Editing a two-helix minibinder against a DUF4375 protein

The starting design is a 64-residue minibinder that lays two helices against its target, the DUF4375 domain-containing protein from Natranaerovirga pectinivora. All structures and binding outcomes here are computer predictions, not measurements.

Target sequence: MDIHELYLKKFTSSETGFDYVMWAISEVEKGLNNISSFELSSLGREANYFEALELFNVLLIQGFVSIPSQKECHLYNGMKICKSILLNKENLFKKAYELFDVCIELEYDSDLMDWYWISEDIDALKYDMNTSKLDYETIEADIIEKANKFLESYKSIYPN

Starting binder sequence: SKYIEKYNKLMAHFTRVESLLEKARKEGNSEDVKKYIALLVYLIPKIEANIEKAKENIEEEMKQ

Co-folded model of the target and the binder:
């Protein structure tokens, strides 16, 4: 589990003890070499929440963890969705609605408004509000184009 | 109906944008003020069109 994914759950108080375990496993695999990270990674699926949180807080205090902003977490989620769009080109309308949700969470950020307009195009087909110039194929092509644009715009946050 | 569903979605956006507009005015963020006004101007005719579709759908159902 990536730190941005963990903090999206944490901002809504929905994270579990196992979420911290999964984060620690991932960081140890990436080369985090710390006794508390090894202990946290070893707690297993039934990890006690407060024990896991305590070990995580030790790592945080020692400077092994950088807390991402809420905006950075939402942008990370947007990047992950865009990578998924380009990888298999399935469920494109569902994924476009998810990116529309990222736009909303970022207060209609100008760089994300493409996803607002795409969601309105999909709604025009769904709710019979279309002027007959839109079709599924045209909207799907636009989704792929905008996913590439998004990945290019935000690659510095998630270089991989 | 699907039109009532879209109406609820549009009204939620209208309310959220209205709140963000008031915040932007208080903060003196003129670029955000312009953006949120443009969004409200866009939303009003969409809400009106959706209401008309909802009315047509209800009238169609009453004929059955």
């Amino acid at each position: 589990m990536d730190i941005h994914e963990l903090y999206l759950k944490k901002f809504t108080s929905s994270e579990t003890g196992f979420d911290y375990v999964m984060w620690a496993i991932s960081e140890v695999e990436k080369g985090l070499n710390n006794i508390s990270s090894f202990e946290l990674s070893s707690l297993g699926r039934e990890a006690n929440y407060f024990e896991a949180l305590e070990l995580f807080n030790v790592l945080l205090i020692q400077g092994f963890v950088s807390i991402p902003s809420q905006k950075e977490c939402h942008l990370y989620n947007g990047m992950k969705i865009c990578k998924s769009i380009l990888l298999n080109k399935e469920n494109l309308f569902k994924k476009a609605y998810e990116l529309f949700d990222v736009c909303i969470e970022l207060e209609y950020d100008s760089d994300l408004m493409d996803w607002y307009w795409i969601s309105e195009d999909i709604d025009a087909l769904k709710y019979d509000m279309n002027t007959s110039k839109l079709d599924y194929e045209t909207i799907e092509a636009d989704i792929i184009e905008k996913a590439n644009k998004f990945l290019e715009s935000y690659k510095s946050i998630y270089p991989n | 109906s699907k039109y009532i569903e879209k109406y609820n979605k549009l009204m939620a956006h209208f309310t959220r944008v209205e709140s963000l507009l008031e915040k932007a005015r208080k903060e003196g963020n003129s670029e955000d003020v312009k953006k949120y006004i443009a969004l409200l101007v866009y939303l009003i005719p969409k809400i009106e069109a959706n209401i008309e579709k909802a009315k047509e759908n209800i009238e169609e159902e009453m004929k059955q």

Along the binder's first helix, Lys2 rests on target Tyr127, Lys6 forms salt bridges with Glu120 and Asp123, and Lys9 also pairs with Asp123. Further along, binder His13, Arg16, Val17 and Leu20 gather around target Tyr108, and Lys23 pairs with Glu107. From the second helix, Lys35 and Tyr36 hydrogen-bond to the backbone of the target loop carrying Glu107 and Tyr108, Leu39 lies against Tyr108, and Tyr42 meets Trp117 and Glu120.

Each candidate carries one or more edits to the binder and is compared with the reference, the best design so far.

What does Lys35Ala do? Result: predicted binding is unchanged. Alanine gives up the hydrogen bond from the second helix to the backbone of target Tyr108, while binder His13 picks up contact with Tyr116. The lysine's bond appears dispensable, and the starting design remains the reference.

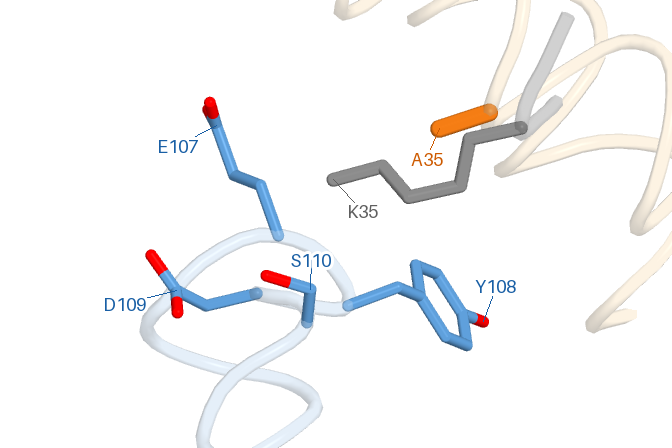
Lys35Ala beside target Glu107, Tyr108, Asp109 and Ser110, with the old side chain in gray, the new one in orange and target residues in blue. In every panel, a dashed line is a polar contact in that particular model; the text goes by what most predictions agree on, which may be fewer bonds.

How does Lys2Glu fare? Result: predicted binding is reduced. The lysine lies against target Tyr127, but the glutamate variant cannot be placed reliably, so its contacts are unknown. A negative charge may be unwelcome near target Asp128. The edit is dropped.

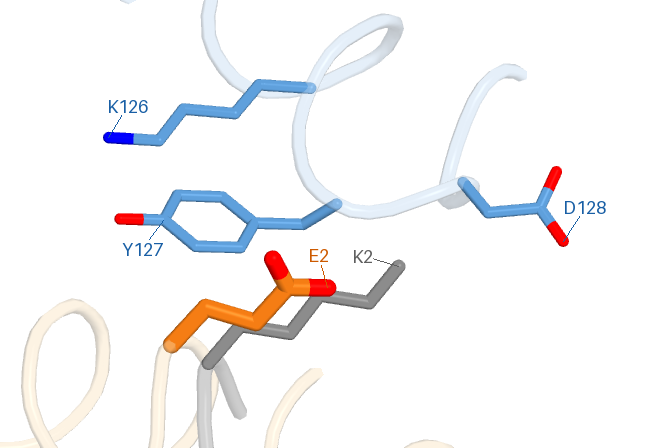
Lys2Glu with target Lys126, Tyr127 and Asp128.

What about Lys53Arg, on the second helix? Result: there is no real change in predicted binding. Lysine only grazes target Asp128 and Met129, and arginine only grazes Asp128. The edit keeps the charge and builds no firm contact, so the reference stands.

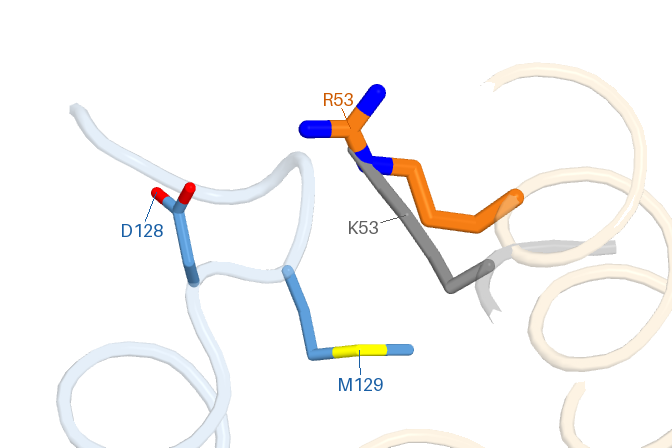
Lys53Arg with target Asp128 and Met129.

And the same swap on the first helix, Lys23Arg? Result: this candidate is a better predicted binder. Both side chains form a salt bridge with target Glu107, so the contacts alone do not explain the gain. Arginine's longer reach and flat guanidinium group may suit the carboxylate better. Arg23 is carried forward in the new reference.

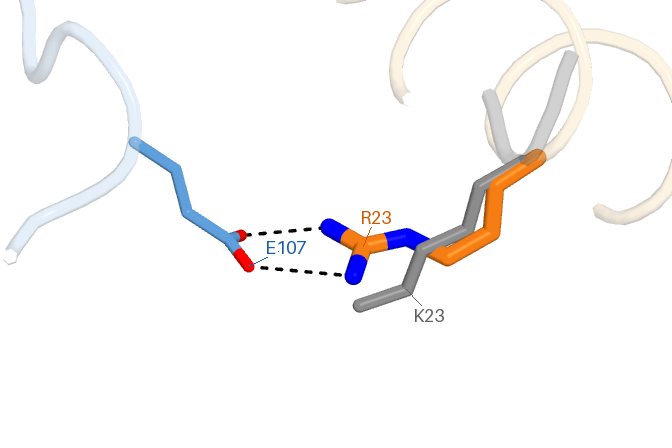
Lys23Arg with target Glu107.

What comes of Lys2Arg + Leu20Ile + Ala49Gly? Result: the combination reduces predicted binding. Arg2 stays on target Tyr127 and adds a hydrogen bond to its backbone, Ile20 keeps the contacts with Glu107 and Tyr108, and Gly49 loses a faint touch on Met129. The first helix gains contacts with target Met129 and Tyr116, but on the second, Lys35 loses its backbone bond to Tyr108, Tyr36 comes off that residue, and Tyr42 leaves Glu120.

Glycine and isoleucine are both less favorable in helices than the residues they replace, which could contribute. No single edit can be blamed, and none is kept.

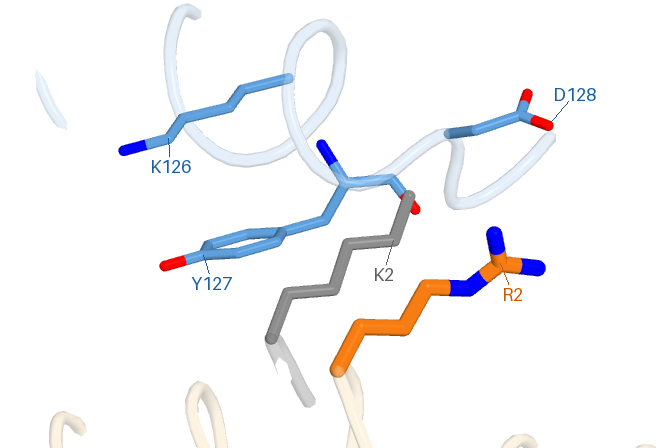
Lys2Arg with target Lys126, Tyr127 and Asp128.

How does Lys53Phe compare? Result: predicted binding holds level. In the current reference, Lys53 forms a salt bridge with target Asp128. Phenylalanine instead lies against Met129 and Asn130, while binder Tyr42 loses contact with Glu120. The new packing may offset the lost charge pair, and the lysine stays.

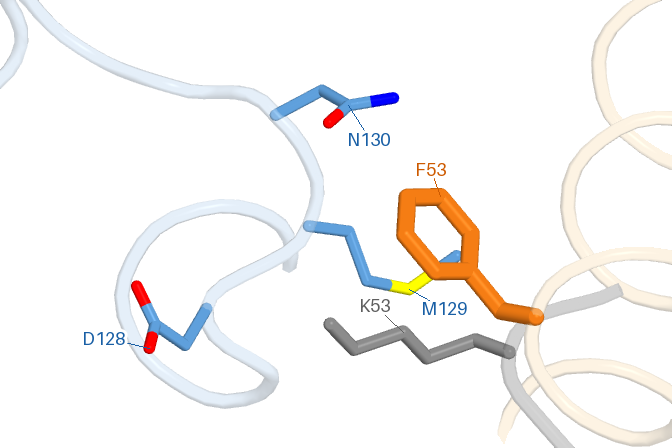
Lys53Phe with target Asp128, Met129 and Asn130.

What happens with Arg23Glu? Result: it makes a poorer predicted binder. The salt bridge to target Glu107 disappears, and the glutamate, now of the same charge as that residue, finds no lasting partner. A new bridge from binder Lys2 to Asp128 is apparently not enough to compensate. Arg23 stays.

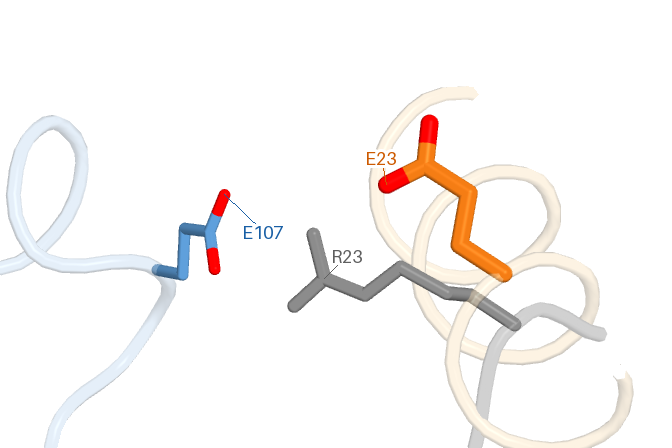
Arg23Glu with target Glu107.

What does Arg23Val do? Result: predicted binding is reduced. Valine is short and nonpolar, and it replaces the Glu107 salt bridge with no stable contact. Since it brings no negative charge, losing the attraction seems costly in itself. The edit is set aside.

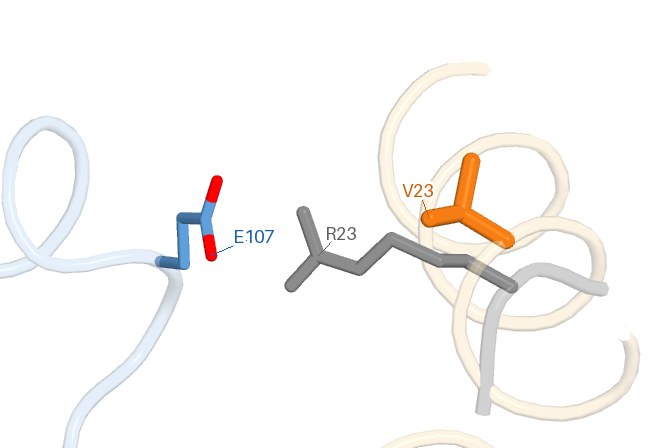
Arg23Val with target Glu107.

How does Arg16Lys turn out? Result: predicted binding is about the same. Lysine still lies against target Ile104 and Tyr108 but lacks arginine's hydrogen bond to the Ile104 backbone. Binder Glu5 also comes to touch Tyr127. Either long, basic side chain seems to serve here, and the reference keeps Arg16.

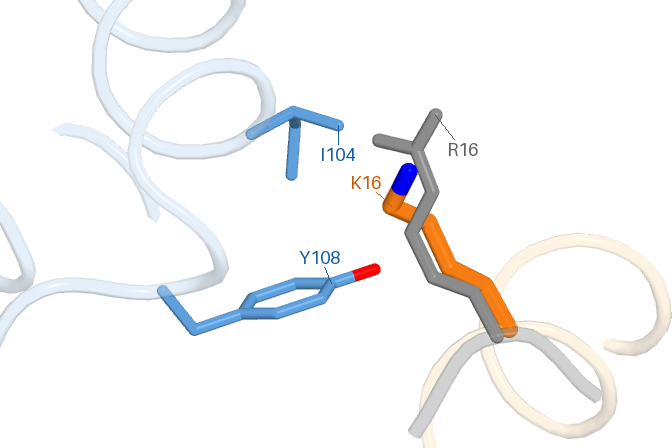
Arg16Lys with target Ile104 and Tyr108.

What is the effect of Arg23His? Result: the candidate is a poorer predicted binder. Histidine is shorter than arginine and mostly uncharged at neutral pH, and it holds no contact with target Glu107. Together with the glutamate and valine variants, this suggests that the position needs both reach and positive charge. Arg23 remains.

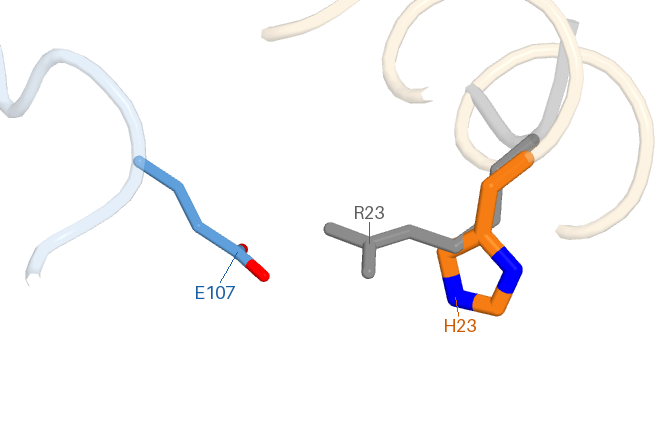
Arg23His with target Glu107.

What about His13Met + Tyr36Asn + Lys53Trp? Result: predicted binding is greatly reduced. In the reference, His13 packs against target Phe100 and Ile104 and hydrogen-bonds to Tyr108. Tyr36 binds the Glu107 backbone and leans on Tyr108, and Lys53 pairs with Asp128. The variant has no dependable modelled position. Disturbing the Tyr108 region from both helices at once is a plausible cause, but the edits cannot be separated. All are discarded.

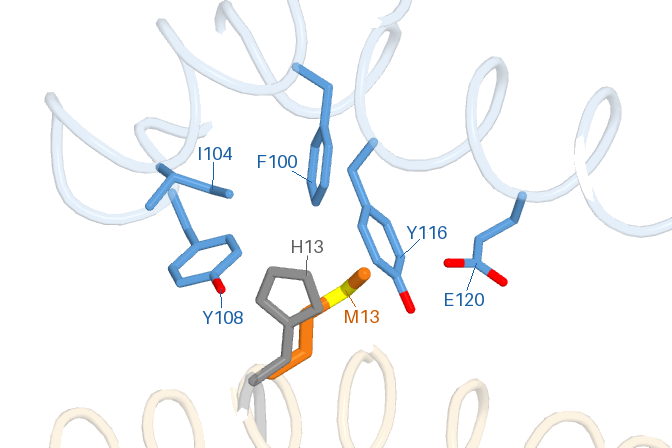
His13Met with target Phe100, Ile104, Tyr108, Tyr116 and Glu120.

How does Lys53Glu do? Result: predicted binding drops. The salt bridge to target Asp128 is gone, glutamate gains nothing in its place, and binder Lys6 no longer packs against Asp123. Arginine and phenylalanine were tolerated here, so the likely trouble is an acid near Asp128, or the lack of any substitute contact. Lys53 is retained.

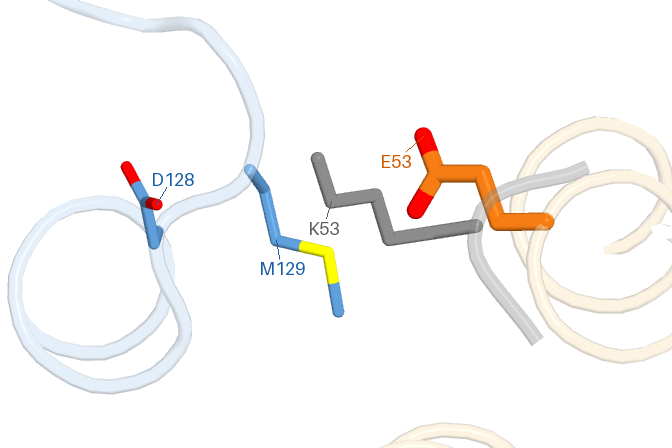
Lys53Glu with target Asp128 and Met129.

What follows from Lys6Glu? Result: this is a poorer predicted binder. Lysine bridges target Glu120 and Asp123 and lies against Tyr127. Glutamate loses these contacts and puts a negative charge close to Asp123, probably turning attraction into repulsion. Binder Tyr42 gains a hydrogen bond to Glu120, but the edit is not kept.

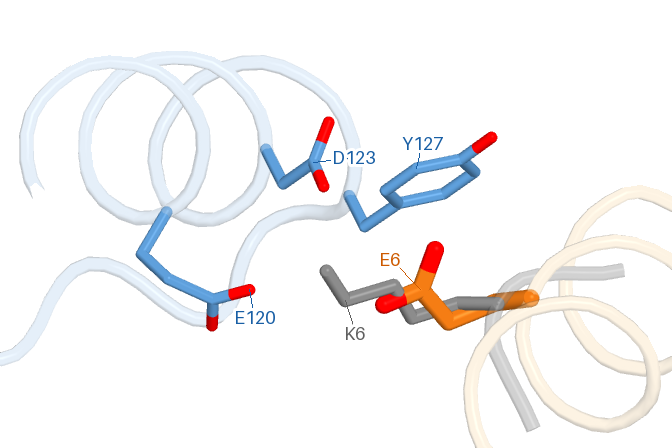
Lys6Glu with target Glu120, Asp123 and Tyr127.

What does Tyr36Trp bring? Result: predicted binding is reduced. Tryptophan still rests on target Tyr108, but it lacks tyrosine's hydroxyl and loses the hydrogen bond to the Glu107 backbone. Binder Lys35 also lets go of the Tyr108 backbone and Tyr42 leaves Glu120, though His13 gains contact with Tyr116. The larger ring may unsettle the second helix against the loop. Tyr36 stays.

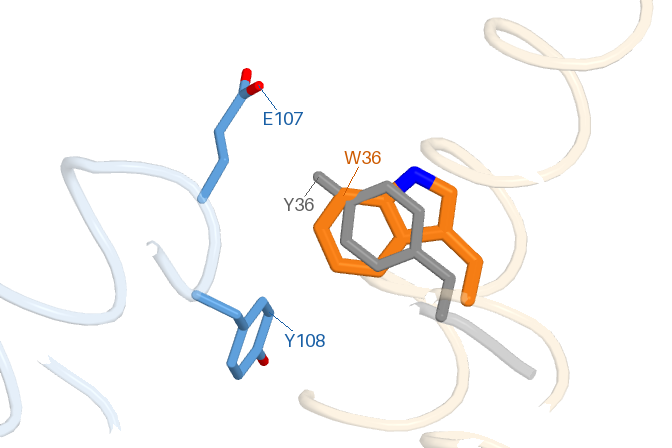
Tyr36Trp with target Glu107 and Tyr108.

How does Val17Tyr + Tyr36Phe + Leu39Ile fare? Result: it is a much poorer predicted binder. All three original residues touch target Tyr108, and Leu39 also reaches Tyr116. The variant cannot be positioned with confidence, so any explanation is tentative. Tyr17 may crowd the site, Phe36 has no hydroxyl for the Glu107 backbone, and Ile39 changes the shape of the packing surface. None is carried forward.

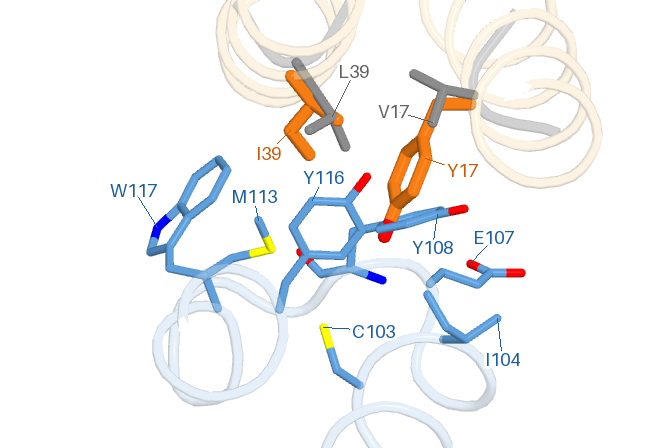
Val17Tyr and Leu39Ile laid onto the reference's pose, with target residues including Ile104, Glu107, Tyr108, Met113 and Tyr116.

What happens with His13Gln? Result: predicted binding is improved. Glutamine keeps the packing against target Phe100 and Ile104 and the hydrogen bond to Tyr108, and now packs against Tyr108 too. On the second helix, Lys35 gains a hydrogen bond to the Glu107 backbone and Tyr42 gains one to Glu120. The flexible amide may fit among these side chains more easily than a rigid ring, letting both helices settle. Gln13 joins Arg23 in the reference.

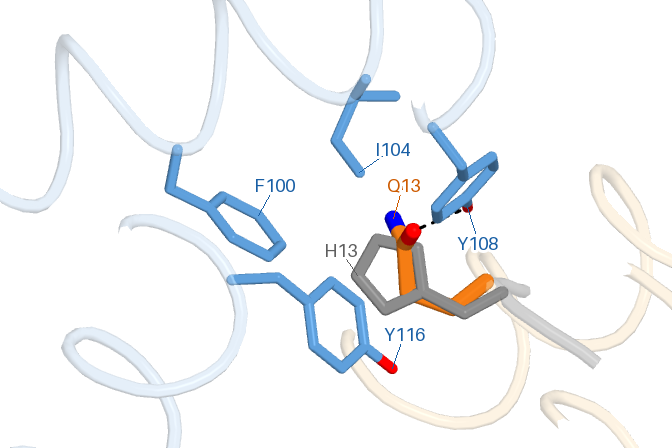
His13Gln with target Phe100, Ile104, Tyr108 and Tyr116.

What about Tyr3Ile, near the start of the first helix? Result: predicted binding is unaffected. Tyrosine brushes target Tyr127, whereas isoleucine brushes Met129. Neither seems to contribute much at this edge of the interface, and Tyr3 remains.

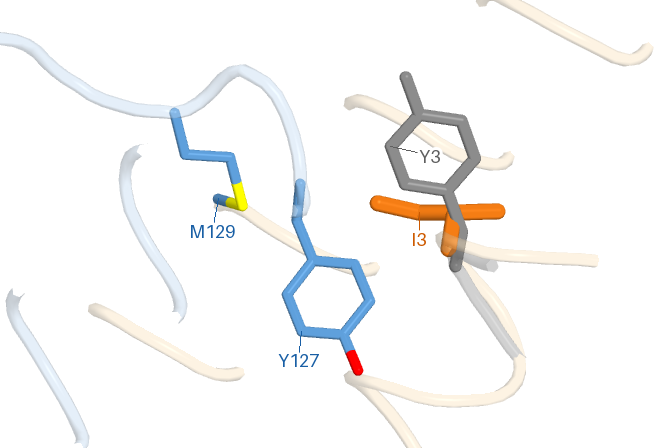
Tyr3Ile with target Tyr127 and Met129.

How does Ser1Asn + Lys35His + Leu43Ile compare? Result: the trio gives a better predicted binder. Position 1 has no lasting target contact either way, and position 43 only skims Tyr116 before and after. His35 keeps the hydrogen bond to the Tyr108 backbone, gives up the one to Glu107, and lays its ring against Ser110 and Met113. Binder Leu39 also reaches Met113, while Arg16 leaves Ile104 and Tyr108 to form a salt bridge with Glu107.

The added packing and charge pair could explain the gain, but no candidate isolates which edit is responsible. All three enter the reference.

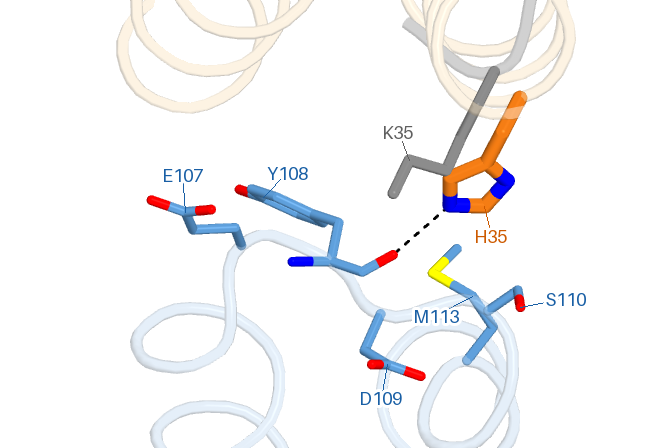
Lys35His with target Glu107, Tyr108, Asp109, Ser110 and Met113.

What comes of Ala12Gly + Ala49Leu + Lys53Phe? Result: predicted binding is essentially unchanged. None of these positions keeps a stable target contact before or after editing, including Lys53, which in this reference no longer pairs with Asp128. The edits are not adopted.

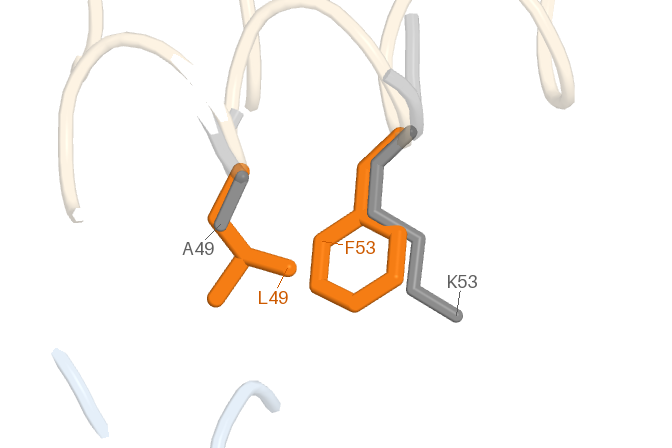
Lys53Phe and Ala49Leu, with no target residue close enough to be drawn.

The best design overall carries Ser1Asn + His13Gln + Lys23Arg + Lys35His + Leu43Ile. It is a far better predicted binder than the starting design, and its interface is modelled with confidence.

Final binder sequence: NKYIEKYNKLMAQFTRVESLLERARKEGNSEDVKHYIALLVYIIPKIEANIEKAKENIEEEMKQ

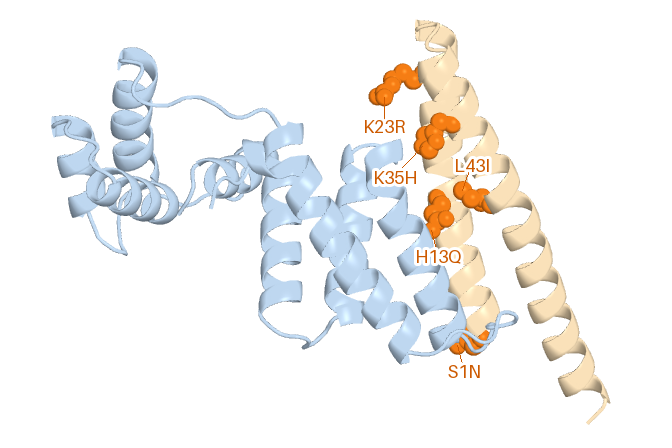
The final complex, with the target in pale blue, the binder in pale orange and side chains that differ from the start as orange spheres.

For this target, the predictions favor a binder with positive charges facing the acidic patches. Binder Lys6 and Lys9 serve the Glu120 and Asp123 patch, while Arg16 and Arg23 pair with Glu107. Position 23 does best with arginine, ahead of lysine, and loses predicted binding with valine, histidine or glutamate.

Between those patches, the predictions favor a close fit around target Tyr108, Met113 and Tyr116. Binder Val17 and Leu39 supply nonpolar packing, and position 13 prefers glutamine to histidine, with Gln13 packing on and hydrogen-bonding to Tyr116 in the final model. Tyr36 and His35 hold the backbone of the target's loop, although the separate value of His35 is untested. Tyr42 lies across target Tyr116 and Trp117 and offers its hydroxyl to Glu120.

The changes to avoid are glutamate at binder positions 2, 6, 23 or 53, tryptophan in place of Tyr36, and reshaping several residues around target Tyr108 at once. Peripheral positions such as 3 and 53 leave some freedom, but the edits confined to them bring no predicted gain.